# Designing a minibinder against UPF0225 protein Deima_1782

The target is the bacterial UPF0225 protein Deima_1782.

Target sequence: MSTFSASTYPPFKPCPCGSGRSYSACCAPRHDGSRPAETAEALMRSRYSAYVLNIEPYIRASWHPDTCPEDLLLNDGTKWLSLKITGTEAGGPDDERGTVSFDAMYHLHGRKRRLRERSEFTRLNGAWVYVDGVIS

Starting binder: QGEYFPAFFQFGVRQRREALELYTAQLLRELKREGRPELFPEEVRRDFPRLDEENLRRVRRVYRRVMRE

Predicted starting complex, target first:
């Protein structure tokens, strides 16, 4: 029986978020709840890894309930290739809000694409959650 | 069921219309660069198999705008 963590993803493999750390040292503790994300950037990385690993419960739990779509479609043919954090504004351990800008590469239907977004994050009951973002 | 968007668009509920327009404009620009803009309808149908009529009208407007560039 699986939890929030992808039980088949080796803990010593590089984290999908591209931080350079192993999954167990990077996003796995966010996914299994043992060490929730302490910053907006850590949340962004953990959400990206959850999209790569198809961990829908974590994606929903880390989404602000006012903005979380009822119809979340994860098995749509998107293959995520890479994530690069290009900037942050606030979102530190003592902040209540923050933004994370990123550049992600993906494949969809034979074409390599790029997603750029400035994502907005806030605390809800003490935990970082994703609110929405502006894409370009 | 509601509008279908590739997984990356679920980051922003309020931006779904703009996300569709940005994606399809990028797709058409790539097809133009490749010399194959006639493939645009097929590629859109492949990527967005469940667009409603309002969103199809938006995609047609993207086509007209980008082809004028």
């Amino acid at each position: 029986m699986s939890t929030f963590s992808a039980s088949t993803y080796p803990p010593f493999k590089p984290c999908p978020c591209g931080s350079g750390r192993s999954y167990s040292a990077c996003c796995a503790p966010r996914h299994d709840g043992s060490r929730p994300a302490e910053t907006a950037e850590a949340l962004m990385r953990s959400r990206y890894s959850a999209y790569v690993l198809n961990i829908e419960p974590y994606i929903r739990a880390s989404w602000h309930p006012d903005t979380c779509p009822e119809d979340l479609l994860l098995n749509d043919g998107t293959k995520w290739l890479s994530l690069k954090i290009t900037g942050t504004e606030a979102g530190g351990p003592d902040d209540e809000r923050g933004t994370v800008s990123f550049d992600a590469m993906y494949h969809l239907h034979g074409r390599k694409r790029r997603l750029r977004e400035r994502s907005e994050f806030t605390r809800l009951n003490g935990a970082w959650v994703y609110v929405d973002g502006v894409i370009s | 069921q509601g509008e279908y968007f590739p997984a990356f668009f679920q980051f922003g509920v309020r931006q779904r219309r703009e996300a569709l327009e940005l994606y399809t404009a990028q797709l058409l620009r790539e097809l133009k660069r490749e010399g194959r803009p006639e493939l645009f309808p097929e590629e859109v149908r492949r990527d967005f198999p469940r667009l409603d009529e309002e969103n199809l009208r938006r995609v047609r407007r993207v086509y007209r705008r980008v082809m004028r560039e």

All structures and effects on binding described here are computed predictions, not measurements.

## The binder's N-terminal loop and first helix

The first variant carries F11Q, L22K and L31R, and its predicted affinity falls below that of the starting design. All three mutations replace hydrophobic contacts with polar side chains: binder Phe11 lies against target Tyr51, Phe102, Leu115 and Glu117, Leu22 against target Ile135 and Ser136, and Leu31 against target Arg111. Lost packing is a plausible cause, but the variant cannot be placed reliably on the target.

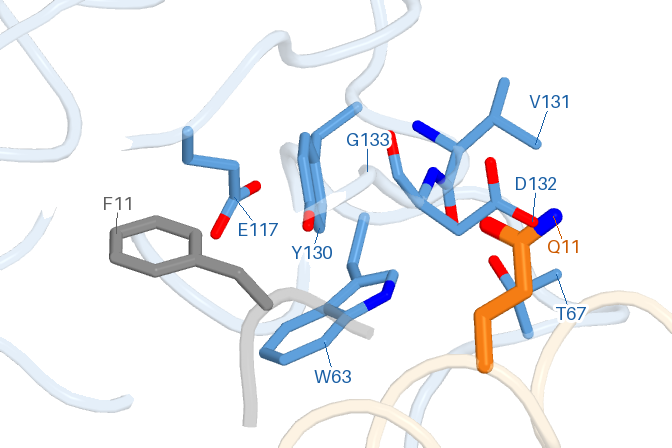
F11Q on the earlier pose near target Trp63, Glu117 and Tyr130, with the old side chain gray, the new one orange and target residues blue. The close-ups each come from a single predicted structure, whose polar contacts are dashed; the text counts only contacts that most of the models share.

Together, F9L and L31Y also lower predicted affinity. Binder Phe9 only grazes target Ile135, and Leu31 rests on target Arg111. Both replacements can still make hydrophobic contacts, and with the new pose uncertain, the loss is unexplained.

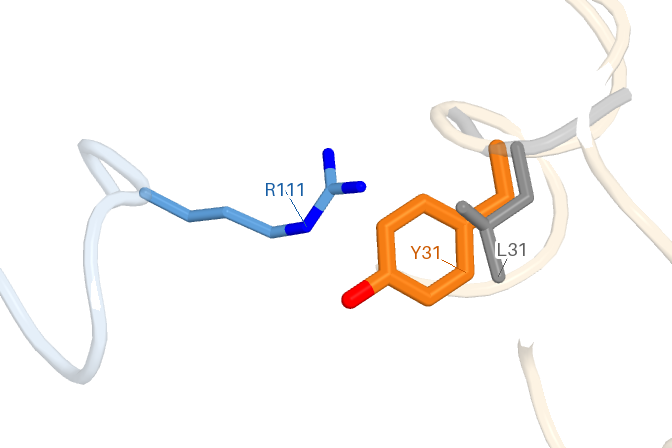
L31Y on the earlier pose, beside target Arg111.

In the model, F9G and G12S appear to leave the binder better at binding. Ser12 hydrogen-bonds to target Asp132, replacing the backbone bond from Gly12 to target Tyr130, and binder Gln15 gains a bond to target Glu117. Glycine at position 9 may let the loop settle differently, although the two effects cannot be separated. This variant becomes the best design so far.

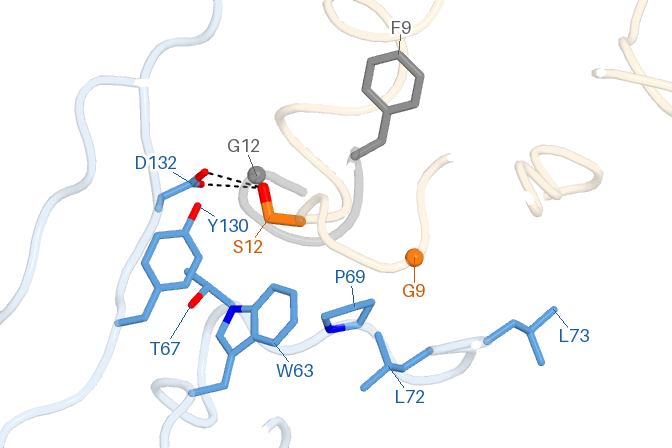
G12S and F9G, with target Trp63, Leu73, Tyr130 and Asp132.

Combining Q15A, R16W and E43L is predicted to make binding much worse. Binder Gln15 hydrogen-bonds to target Glu117, Tyr130, Asp132 and the Gly133 backbone, while Arg16 and Glu43 form salt bridges with target Asp71 and Arg111, respectively. None of the replacements can supply that chemistry, which may be why no dependable pose emerges.

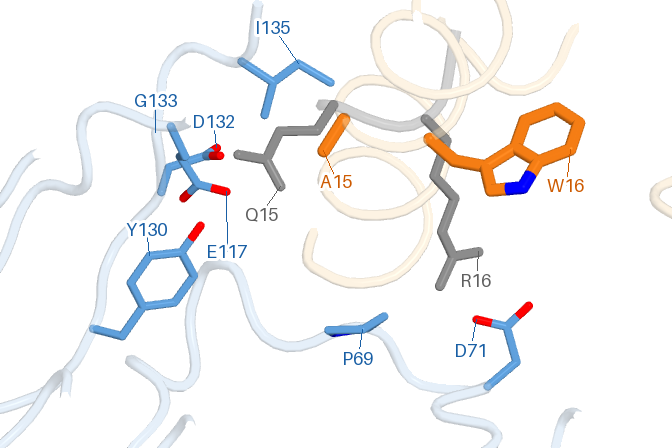
Q15A and R16W on the earlier pose, near target Asp71, Glu117, Tyr130 and Asp132.

Relative to the best design so far, the variant with Q10G, F11L and R16F is expected to bind better. Position 10 gives up its packing on target Tyr51, Trp80 and Leu115, Leu11 retains only the contact with target Ile135, and Phe16 forfeits the Asp71 salt bridge. However, the pose shifts, and the backbone of binder Phe8 gains a hydrogen bond to target Tyr51. A better-seated loop may outweigh the losses. All three mutations are carried forward.

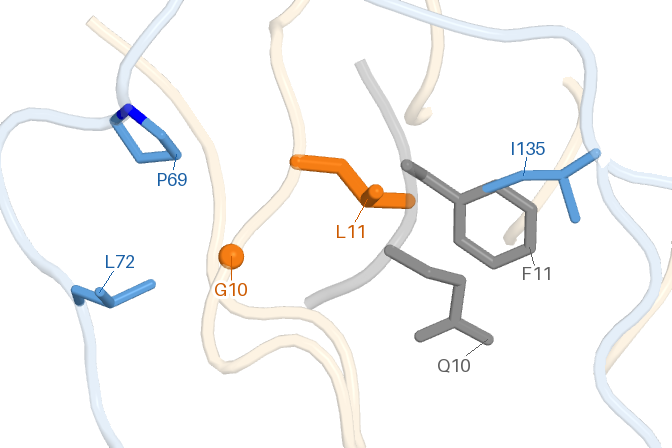
Q10G and F11L, with the old binder laid onto the new pose near target Pro69, Leu72 and Ile135.

## Side chains and backbone in the loop

Where F8V, S12H and L31D are made, predicted affinity drops steeply and the binder's placement becomes uncertain. Binder Phe8 packs against target Tyr51, Leu115 and Glu117, a surface that the shorter valine probably cannot cover. Ser12 and Leu31 make only glancing contacts, but their replacements may contribute too.

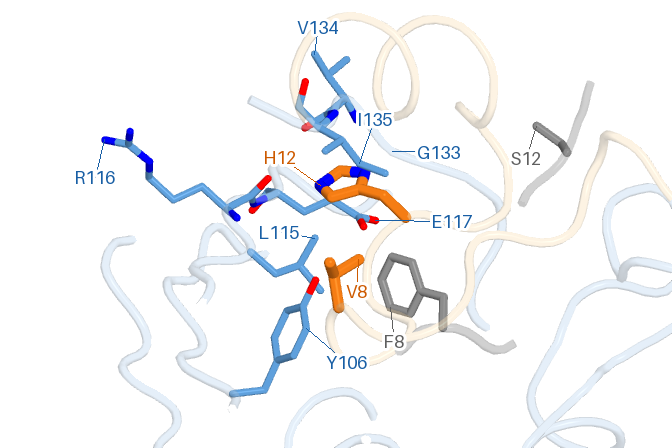
F8V and S12H on the earlier pose, near target Tyr106, Leu115, Glu117 and Ile135.

The next variant carries Y4P, G9F and S12P, and its predicted affinity is greatly decreased, with no reliable pose. Binder Tyr4 packs on target Leu73 and hydrogen-bonds to Asp76, while Gly9 pairs backbone to backbone with Leu73. Two prolines and a bulky ring could restrict the loop shapes that allow these contacts.

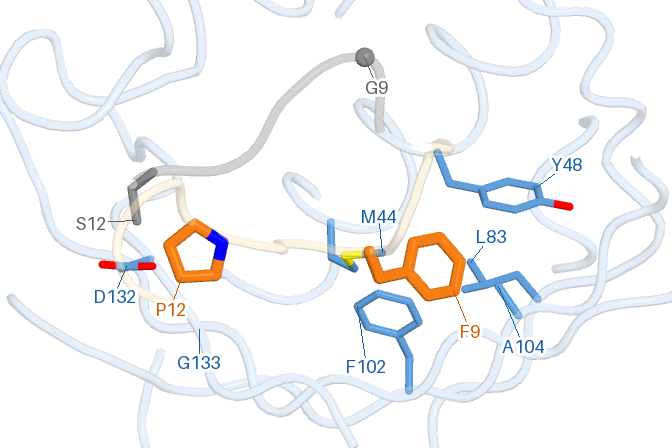
G9F and S12P on the earlier pose, near target Tyr48, Phe102 and Asp132.

On its own, F5T sharply lowers predicted affinity and leaves the pose unresolved. Binder Phe5 has no persistent target contact in this design, so the interface does not explain the result. The ring may help organize the binder itself.

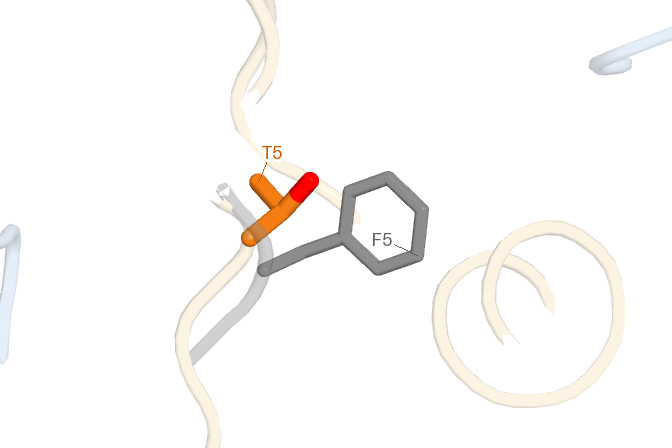
F5T, with no target residue close enough to be drawn.

In the model, Y4R and L31N appear to leave the binder far worse at binding, with no settled position on the target. Arginine could in principle pair with target Asp76, but it lacks the ring that binder Tyr4 lays against Asp76 and Leu73. Leu31 hardly meets the target, yet all four variants that replace it fare poorly. Each carries other mutations, so its role remains open.

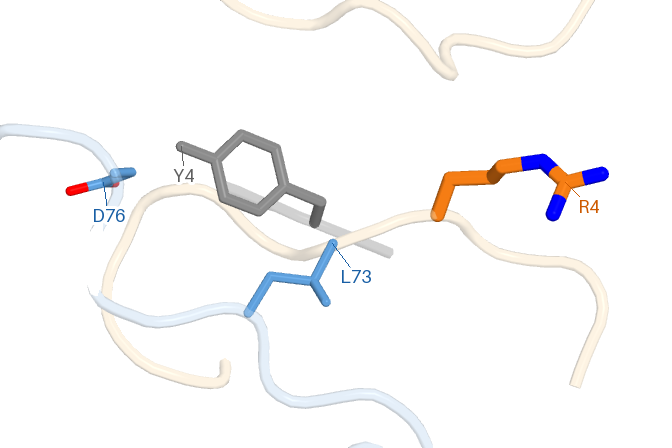
Y4R on the earlier pose, beside target Leu73 and Asp76.

## The helices and the target's strands

The pair Q15V and R46Q is predicted to make the binder bind much worse, and no trustworthy pose results. Valine cannot reproduce the hydrogen bonds from binder Gln15 to target Tyr130 and the Gly133 backbone. Replacing binder Arg46 removes a positive charge near target Arg111, but also disturbs a contact with His109. Both variants lacking Gln15 suffer heavily, suggesting that its amide matters, though neither tests it alone.

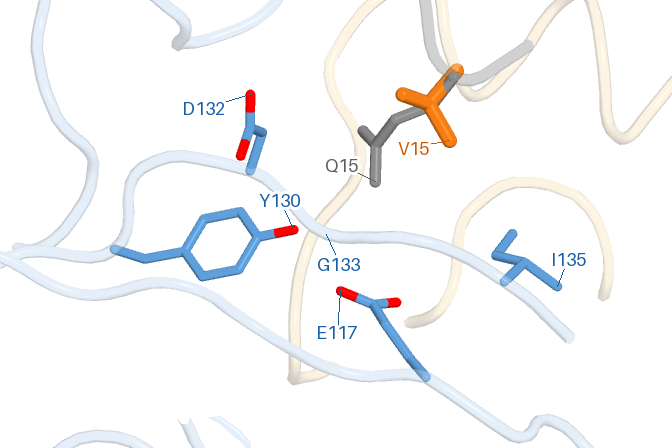
Q15V, with target Glu117, Tyr130, Asp132 and Gly133.

Relative to the best design so far, the variant with S12E and A19W is expected to bind far worse. Binder Ala19 sits against target Ile135, where tryptophan may not fit, and Glu12 would bring a negative charge near target Asp132. Without a credible pose, both explanations remain inferences.

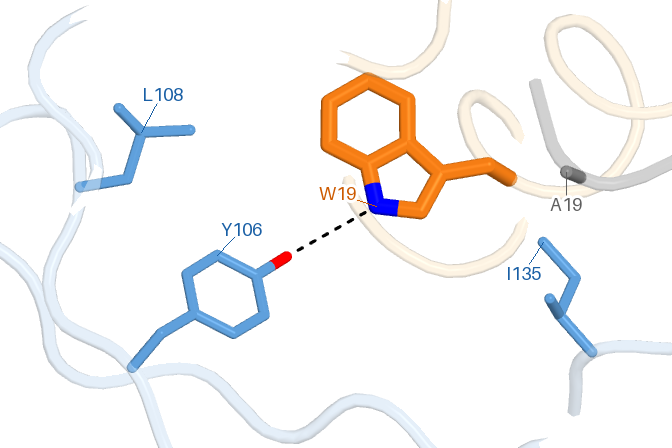
A19W, with target Tyr106, Leu108 and Ile135.

Where L22S is made, predicted affinity slips. Binder Leu22 packs on target Ile135 and Ser136, whereas serine hydrogen-bonds to the Ser136 backbone. Binder Arg14 and Glu18 gain bonds to the same target strand, but the loop loses its backbone bonds from Phe8 to target Tyr51 and from Gly9 to target Leu73. In this pose, the exchange seems unfavorable.

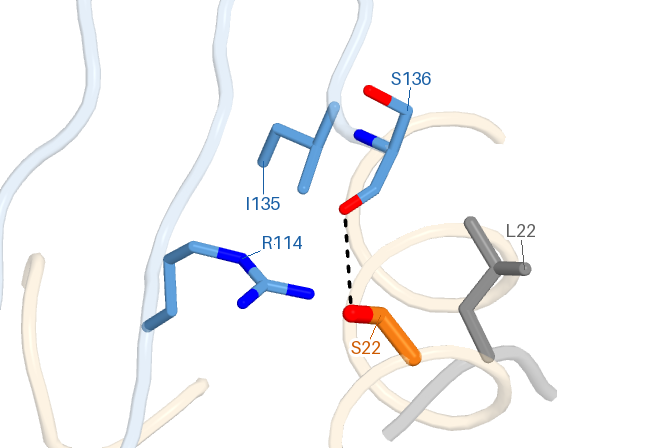
L22S, with target Arg114, Ile135 and Ser136.

A variant carrying E30N and R50H has greatly decreased predicted affinity and cannot be positioned with confidence. Binder Glu30 forms salt bridges with target Arg111 and Arg113, which neutral asparagine cannot do. Binder Arg50 only brushes target Asp71 and Leu73, so the lost negative charge is the likelier, though unproven, cause.

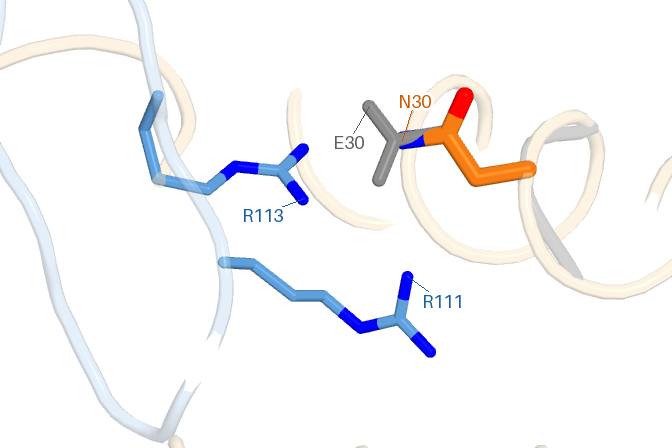
E30N on the earlier pose, beside target Arg111 and Arg113.

Together, F8M, L11F and E30D lower predicted affinity. Binder Met8 keeps the contacts with target Tyr51 and Leu115, and Phe11 packs on target Ile135 as leucine does. The shorter Asp30, however, reaches only target Arg113, and binder Gly9 loses its backbone bond to target Leu73. Even conservative mutations can apparently cost useful contacts.

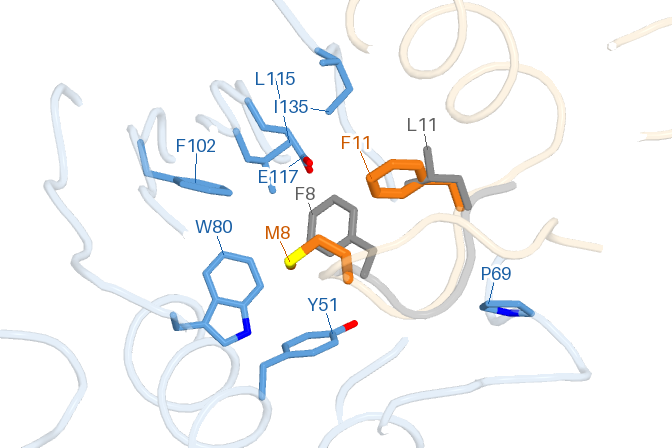
F8M and L11F, with target Tyr51, Trp80, Leu115 and Ile135.

## The start of the first helix and the adjoining loop

In the model, F16R and E18Q appear to leave the binder far better at binding. Neither Phe16 nor Glu18 has a lasting target contact. The restored Arg16 forms a salt bridge with target Asp71, while Gln18 packs on target Ile135 and hydrogen-bonds to its backbone. The pose shifts: binder Phe8 moves onto target Tyr106 and Leu108, Gly9 bonds to target Asp76, and Tyr4 loses its hold on Leu73 and Asp76.

Both mutations are kept, and they share the credit. The result also suggests that R16F was merely tolerated in the earlier gain.

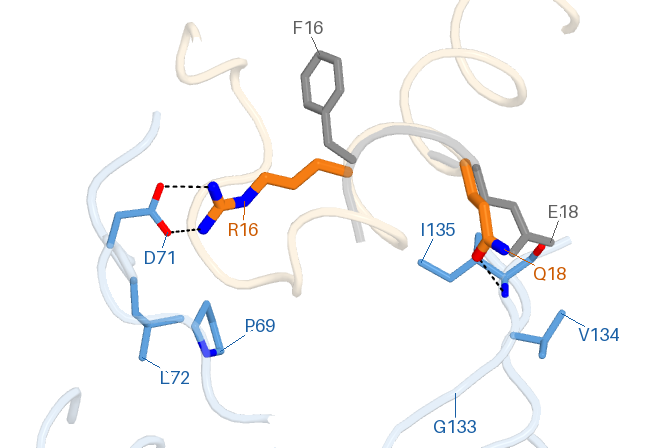
E18Q and F16R, with the old binder laid onto the new pose near target Asp71, Gly133 and Ile135.

The combination of F5N, G10M and Q18Y is predicted to make binding much worse. Tyr18 preserves the contacts with target Ile135, but Asn5 loses the packing that Phe5 now makes on target Asp71 and Leu73. Met10 packs on target Tyr51, Trp80 and Leu115 in place of glycine's backbone bonds to Tyr51 and Leu73. The pose shifts, and binder Phe8 leaves target Tyr106 and Leu108. The added packing may come at the expense of the loop's fit.

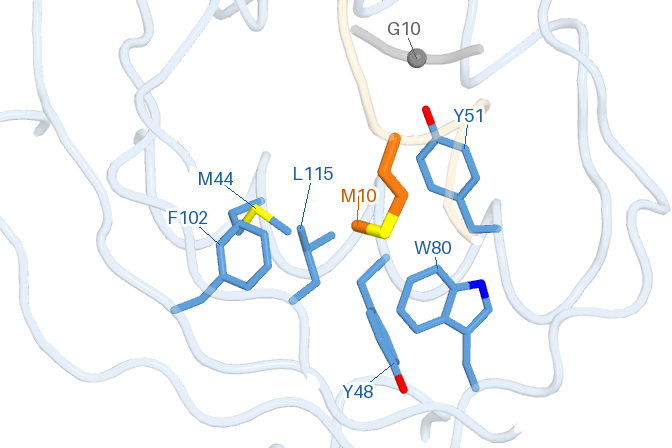
G10M, with the old binder laid onto the new pose near target Tyr51, Trp80 and Leu115.

## The middle of the first helix

Relative to the best design so far, which now contains Arg16 and Gln18, L22S is expected to bind better. Serine again hydrogen-bonds to the backbone of target Ser136, this time replacing packing on Leu115 and Ser136. Binder Gln26 gains contact with target Arg114 and Arg16 bonds to the target Asp71 backbone, although binder Gly10 and Gln15 each lose a hydrogen bond. The mutation is carried forward. Its opposite effects in two backgrounds suggest that serine's value depends on how the helix sits.

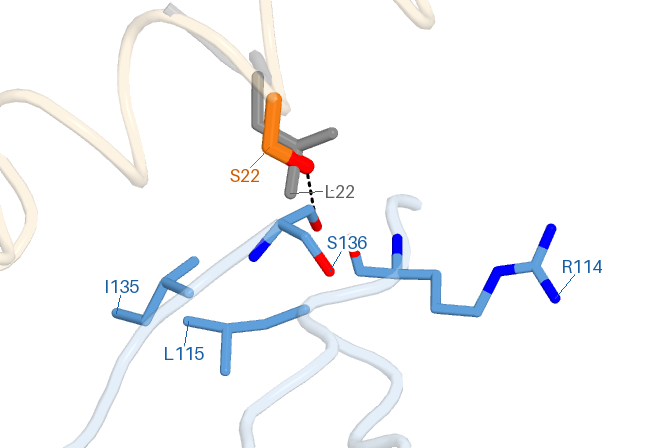
L22S, with target Arg114, Leu115, Ile135 and Ser136.

Where Y23D is made, predicted affinity plunges and no convincing pose remains. Binder Tyr23 packs against target Tyr106, Leu108, His109, Arg111 and Arg113, and hydrogen-bonds to Arg111. Aspartate complements the arginines in charge, but probably cannot replace a ring that spans this surface.

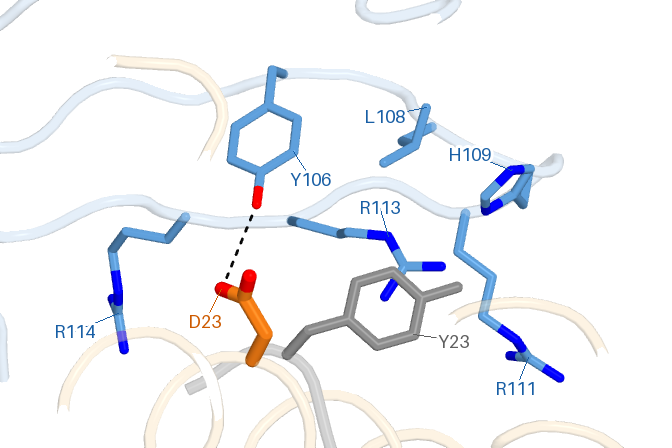
Y23D, with target Tyr106, Leu108, His109, Arg111 and Arg113.

A variant carrying Y23R and R46D likewise has greatly decreased predicted affinity and an uncertain pose. Asp46 would remove a like charge near target Arg111, but Arg23 introduces another there while giving up the ring. Losses with either charge at binder position 23 point to aromatic packing as the likely requirement.

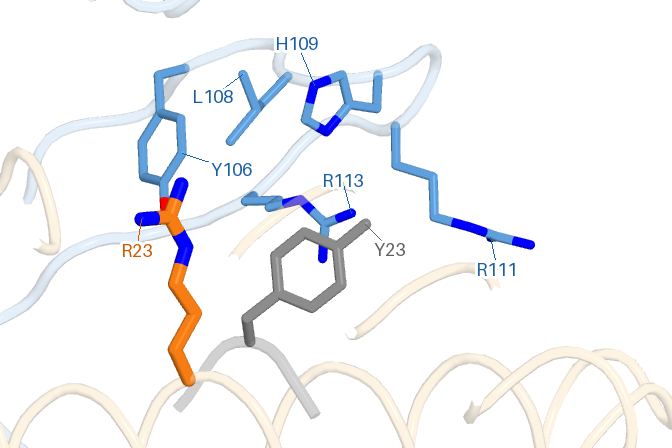
Y23R, with target Tyr106, Leu108, Arg111 and Arg113.

## What the target wants from a binder

The best design overall carries F9G, Q10G, F11L, G12S, E18Q and L22S, with Arg16 restored. It has a confidently modelled interface and is predicted to bind far better than the starting design.

Final binder: QGEYFPAFGGLSVRQRRQALESYTAQLLRELKREGRPELFPEEVRRDFPRLDEENLRRVRRVYRRVMRE

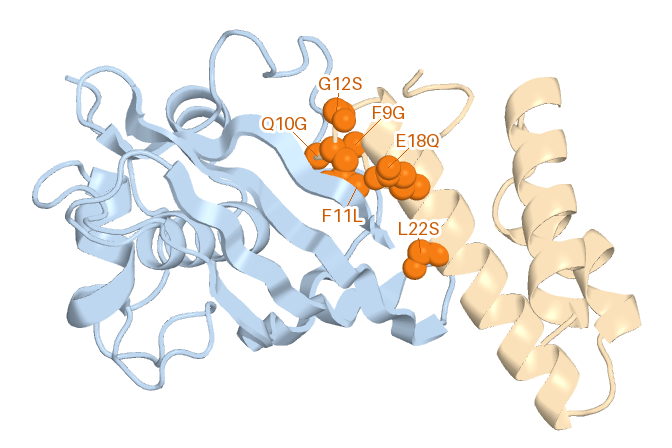
The final complex, with the target pale blue, the binder pale orange and side chains that differ from the start shown as orange spheres.

The predictions favor a binder loop that meets the target largely through its backbone. Glycines at positions 9 and 10 accompany hydrogen bonds to target Tyr51, Leu73 and Asp76, while Phe8 covers target Tyr106 and Leu108. Phe5 is worth keeping even where it makes no contact.

Along the first helix, they favor polar side chains that reach the target's last strand: Arg14 for Asp132, Gln15 for Tyr130 and Gly133, Gln18 for Ile135 and, in the final pose, Ser22 for Ser136. Binder Arg16 pairs with target Asp71. Further along, aromatic Tyr23 covers the surface from target Tyr106 to Arg113, while acidic binder residues Glu30, Glu43 and Asp47 complement target Arg111 and Arg113.

The clearest things to avoid are replacing Phe5 with a small polar residue and replacing Tyr23 with a charged one. Evidence from combined mutations also weighs against bulk at binder positions 9, 10 and 19, prolines at 4 and 12, and the loss of Gln15's amide or Glu30's charge and reach.